Scientist: An arginine on the N-terminal loop flanks a largely hydrophobic site on our target, a cupin domain protein from the Terrabacteria group.

The target is: MLNVRSPEIQQDEGVTVELFASFLSGFGRKVYRVAEGKVFQIPAGRAHAHGNIDLLYPVSGEIWVAYTDAKGQVCKQRLEPGKAYTIPPNVPHQVEIRGGILETLFPTTVYTKTIPMRYLEGGFF

The starting minibinder is: DDDFDEEEEERLADLKEQIKSLLRLIGYRPSDYDEEEREVLDEVRRSSEFNEALSRVEDLIETSRDERELMEAFAELIAALMRALDEALRARAQ

Colleague: All structures and binding outcomes here are computed, not measured. Mutations are always in the binder, and the residues they contact are the target's.

Scientist: Step one is Q18F+Y33V+M82L+R83T. Q18 hydrogen-bonds to the target backbone at G51 and I53, Y33 at S25 and R83 at G82, while M82 contacts Y57 and L105. What happens?

Colleague: Predicted binding is sharply reduced, with no reliable placement of the binder. Lost hydrogen bonds may contribute.

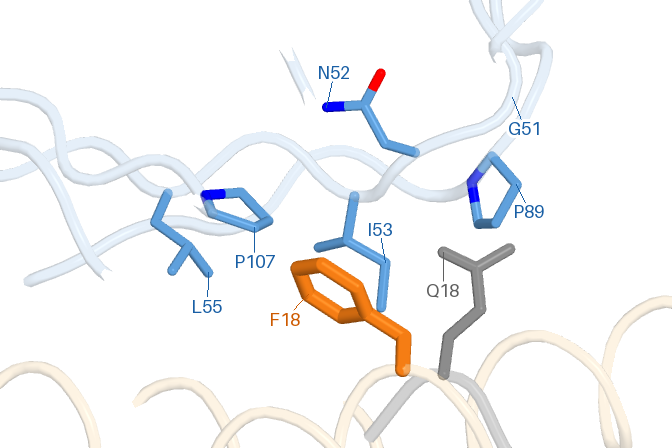
Q18F overlaid on the earlier pose, with the old side chain gray, the new orange, and target residues including G51 and I53 blue. In every panel, a dashed line is a polar contact in that particular model; the text counts only contacts that most of the models share.

Scientist: And I26M+A79Y+M82I+D86V? I26 meets target F27, A79 meets A84, M82 meets Y57 and L105, and D86 grazes Y57.

Colleague: They are predicted to weaken binding greatly, and no convincing complex forms. Tyrosine may be too bulky to replace alanine there.

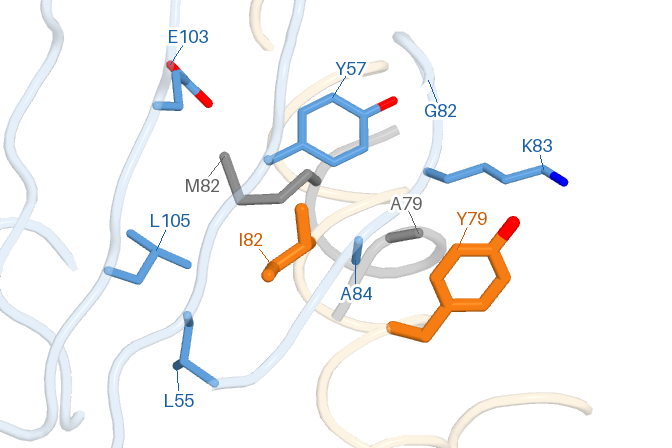
A79Y+M82I near target Y57, A84 and L105.

Scientist: What about L25R+M71L? L25 lies against target G26, F27 and P107, and M71 against T86 and P88.

Colleague: Predicted binding is essentially unchanged, so the parent sequence stays. R25 hydrogen-bonds to G26 and T109, perhaps offsetting lost packing, including that between position 71 and T86.

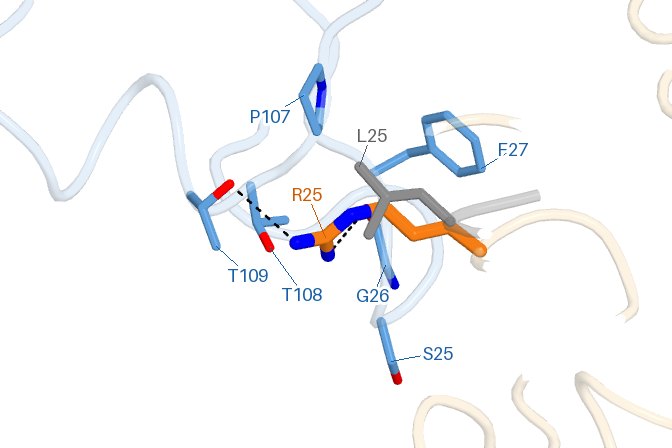
L25R near target G26, F27 and T109.

Scientist: Next is L22E+E37D+R83E+L89R. L22 contacts target F27 and P107, E37 pairs with R5, R83 bonds to G82, and L89 brushes V4.

Colleague: Predicted binding is greatly reduced, without a dependable pose. Burying glutamate against hydrophobic residues is one plausible cost.

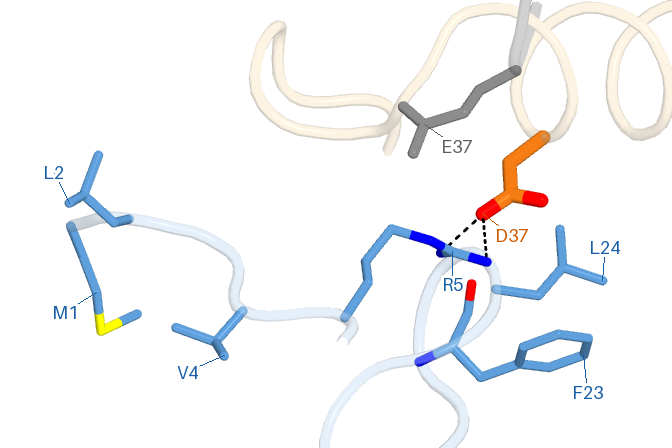
E37D near target V4, R5 and F23.

Scientist: L25T+D34W changes the leucine on target G26, F27 and P107, and an aspartate salt-bridged to R5. The result?

Colleague: Predicted binding is about unchanged, and neither is kept. T25 retains G26 and F27, while W34 rests against R5, possibly compensating for the bridge.

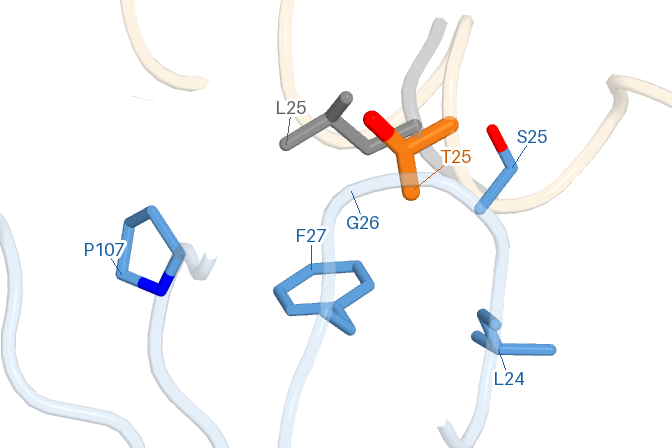
L25T near target G26, F27 and P107.

Scientist: How about Q18A+L25Y+G27L+Y33T? Q18 and Y33 bond to target backbone, L25 covers F27 and its neighbours, and binder G27 has no stable partner.

Colleague: That is predicted to weaken binding severely. Y25 reaches T109, but the backbone bonds disappear, as do both salt bridges to R5, probably outweighing the gain.

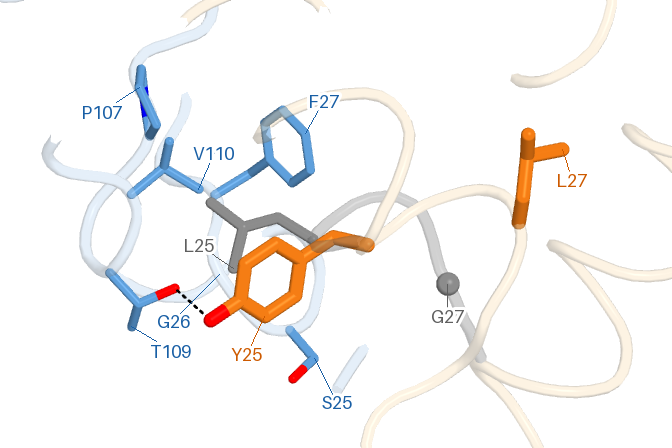
L25Y+G27L near target S25, G26 and T109.

Scientist: And F74P+L81M, in helix 4? F74 sits on target L55, and L81 skims L105.

Colleague: Predicted binding is sharply reduced, leaving the placement uncertain. Proline lacks a backbone NH and likely disrupts the helix.

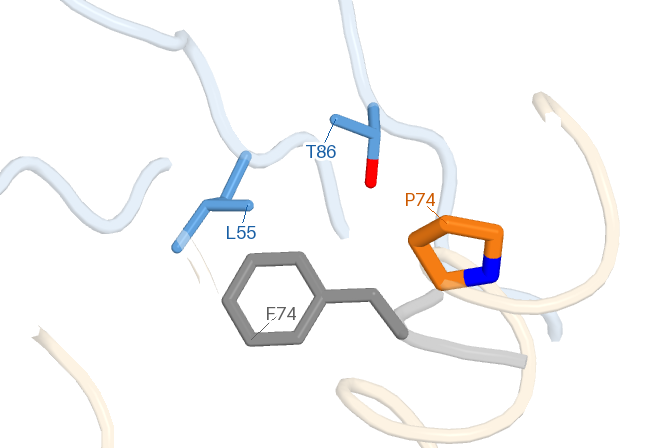
F74P near target L55 and T86.

Scientist: Then L15F+L41I+M71L+L81F? L15 contacts target I53, L41 contacts L24, M71 contacts T86 and P88, and L81 grazes L105.

Colleague: Predicted binding is much reduced. The mutated positions keep their partners, yet both salt bridges to R5 vanish. The local contacts don't explain why.

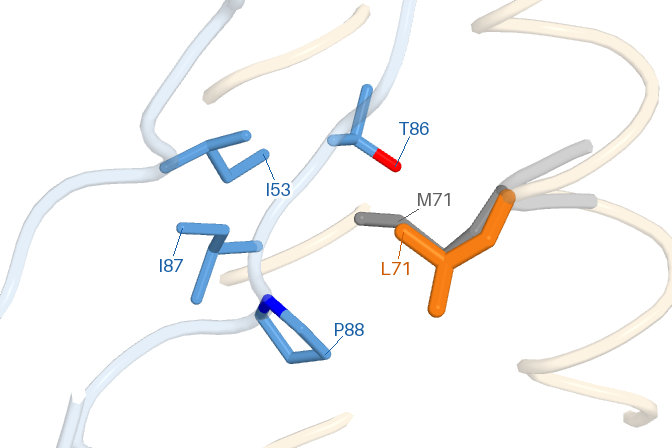
M71L near target T86 and P88.

Scientist: What does L22F+L25D do? Both helix 1 leucines touch target F27 and P107, and L25 also touches G26.

Colleague: Predicted binding is greatly improved, and this becomes the parent sequence. F22 spans L24, F27, L55 and L105, while D25 stays against F27. The ring probably fills the hydrophobic patch better, though neither mutation is tested alone.

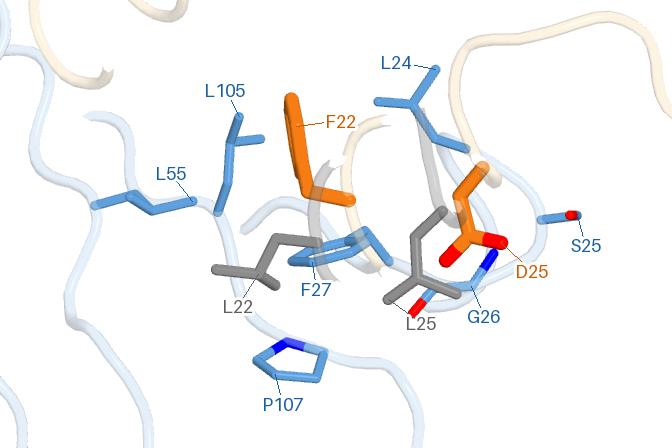
L22F+L25D near target L24, F27, L55 and L105.

Scientist: Next, L15N+R29H+V40T+R92D. L15 contacts target I53, binder R29 and V40 brush S25 and L2 respectively, and R92 has no lasting contact.

Colleague: These are predicted to weaken binding. N15 only skims I53 and P89, and binder M71 loses P88. Asparagine probably suits that nonpolar surface poorly.

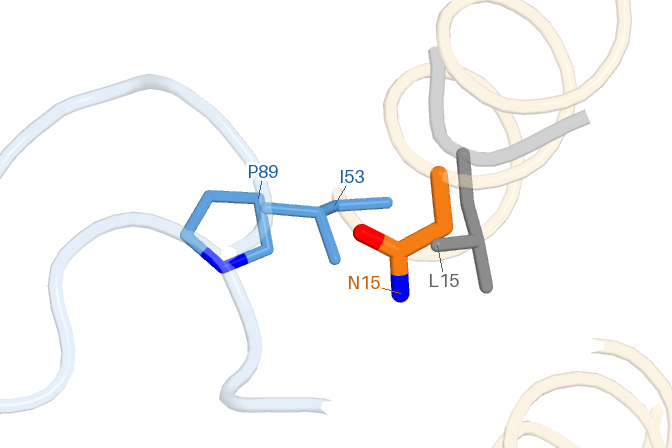
L15N near target I53 and P89.

Scientist: And S21A+Y33D+E37W+E72D? Of these, only E37, in helix 2, now holds steady contacts, touching target V4 and pairing with R5.

Colleague: Predicted binding is improved, and all four join the parent sequence. W37 lies against V4, R5 and F23 and hydrogen-bonds to F23's backbone, while binder D25 gains a bond to S25. Tryptophan's broad ring and NH may more than repay the lost bridge, but its share isn't isolated.

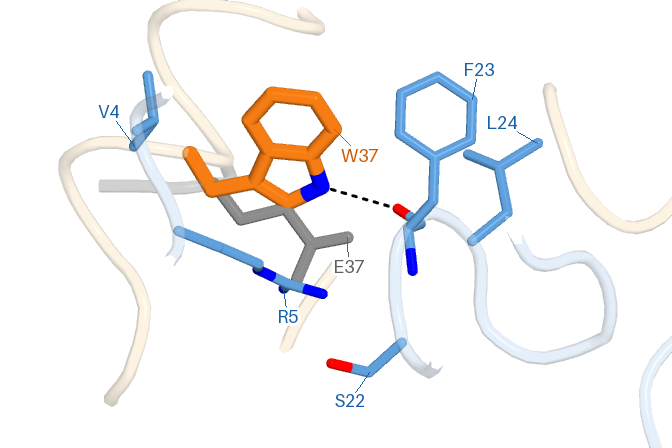
E37W near target V4, R5 and F23.

Scientist: What about D25R+D32I? D25 hydrogen-bonds to target S25 and the backbone of G26 and F27; D32 has no regular partner.

Colleague: Predicted binding is reduced. R25 bonds only to S25's backbone. Arginine was tolerated in place of leucine, but it likely cannot replace aspartate as an acceptor for this loop.

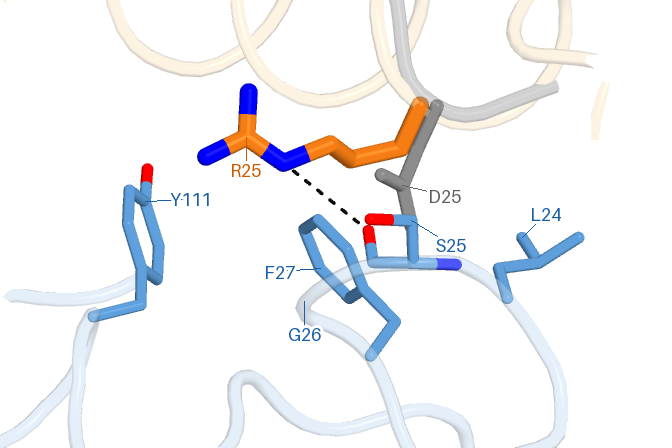
D25R near target S25, G26 and F27.

Scientist: And E10A+R11N, where neither helix 1 residue consistently touches the target?

Colleague: Predicted binding is effectively unchanged, presumably because the replacements make no steady contact either. The parent sequence stays.

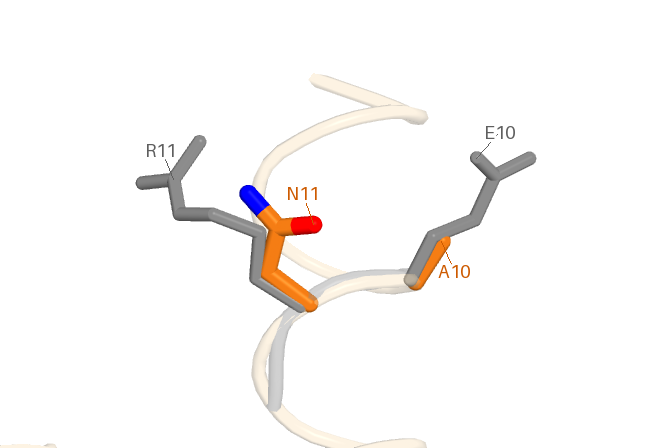
E10A+R11N, with no target residue close enough to draw.

Scientist: The next step is L15R+E36R+L41N+A75E. L15 meets target I53 and P89, E36 meets V4, L41 grazes L24, and A75 faces A84 and Y85.

Colleague: It is predicted to weaken binding. E75 bonds to T86, but the binder shifts and its Q18 loses its backbone bonds. Repulsion may contribute, since R36 approaches target R5 and binder D86 approaches E103.

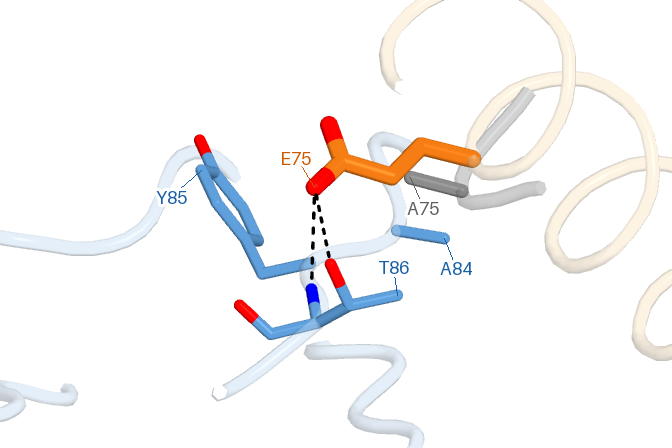
A75E near target A84, Y85 and T86.

Scientist: How does D14E+L85Q fare? D14 brushes target G51 and P89, and L85 rests on M1 and F23.

Colleague: Predicted binding is strongly reduced. E14 bonds to Y111, but Q85 loses M1, binder L15 loses P89, and M71 loses its backbone bond to T86. Poorer hydrophobic packing may be responsible.

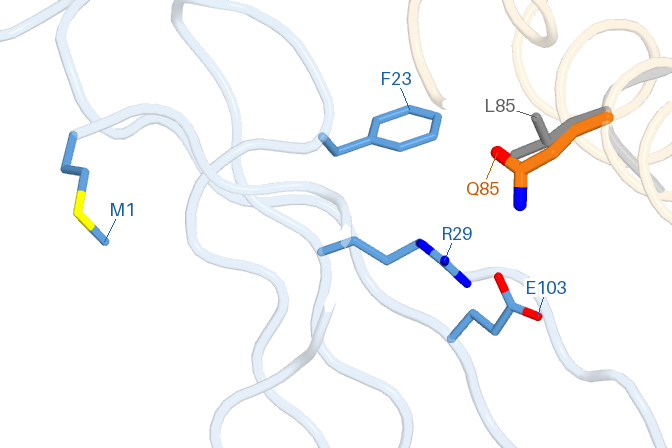
L85Q near target M1 and F23.

Scientist: And A75L+R83E? A75 sits against target A84 and Y85, and R83 bonds to G82's backbone.

Colleague: The pair is predicted to weaken binding greatly, with no trustworthy pose. Leucine may crowd the strand, and glutamate cannot donate a hydrogen bond as arginine does.

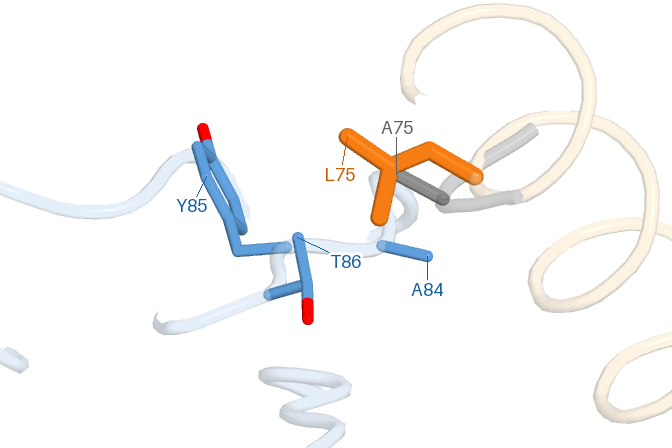
A75L near target A84, Y85 and T86.

Scientist: What of E36F+W37Y+F74W+A93F? E36 touches target V4, W37 covers V4, R5 and F23, F74 meets I53 and L55, and A93 meets L2.

Colleague: Predicted binding is severely reduced, and no clear arrangement emerges. The added bulk may not fit, though no single mutation can be blamed.

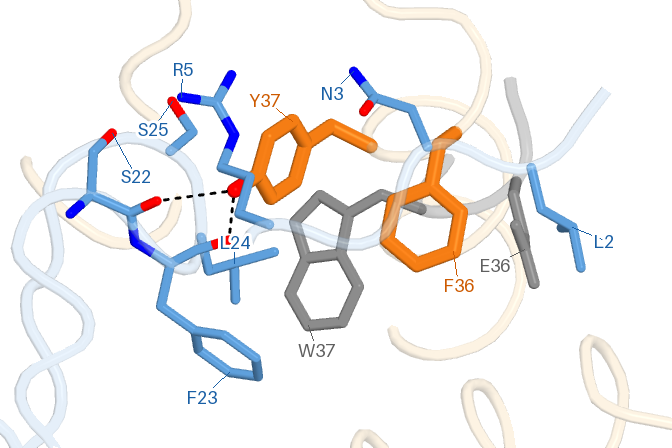
E36F+W37Y near target R5 and F23.

Scientist: And L15V+Q18L+F22Y+A75Q? L15 contacts target I53 and P89, Q18 bonds to G51 and I53, F22 contacts L24, F27 and L105, and A75 faces A84 and Y85.

Colleague: Predicted binding is greatly reduced, without a credible complex. Leucine cannot make glutamine's side-chain hydrogen bonds, and tyrosine may bury an unpaired hydroxyl.

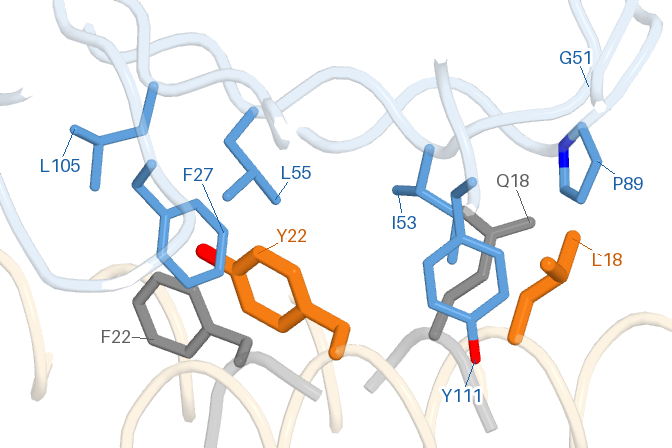
Q18L+F22Y near target F27, G51, I53 and L105.

Scientist: Which design is best overall?

Colleague: The one carrying S21A+L22F+L25D+Y33D+E37W+E72D. Its predicted binding is greatly improved over the start, and its interface is modelled with confidence.

Its sequence is: DDDFDEEEEERLADLKEQIKAFLRDIGYRPSDDDEEWREVLDEVRRSSEFNEALSRVEDLIETSRDERELMDAFAELIAALMRALDEALRARAQ

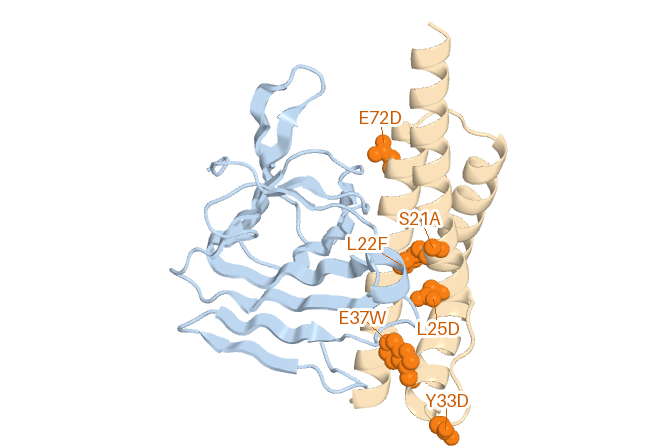
The final complex, with the target pale blue, the binder pale orange, and side chains differing from the start as orange spheres.

Scientist: So what does this target want?

Colleague: The predictions favor a hydrophobic centre, with binder F22 against target L24, F27 and L105, and binder L15, M71, F74 and I78 over the surface around target I53 and L55. They also favor binder W37 across target V4, R5 and F23, and a nonpolar L85 against M1 and F23. Around these, they favor polar side chains that bond to target backbone: Q18 to G51 and I53, D25 to G26 and F27, and R83 to G82.

They disfavor proline in helix 4, polar replacements at binder positions 15, 22 and 85, larger residues at 75, and like charges near target R5 or E103. Because the mutations come in groups, each single-position preference remains an inference.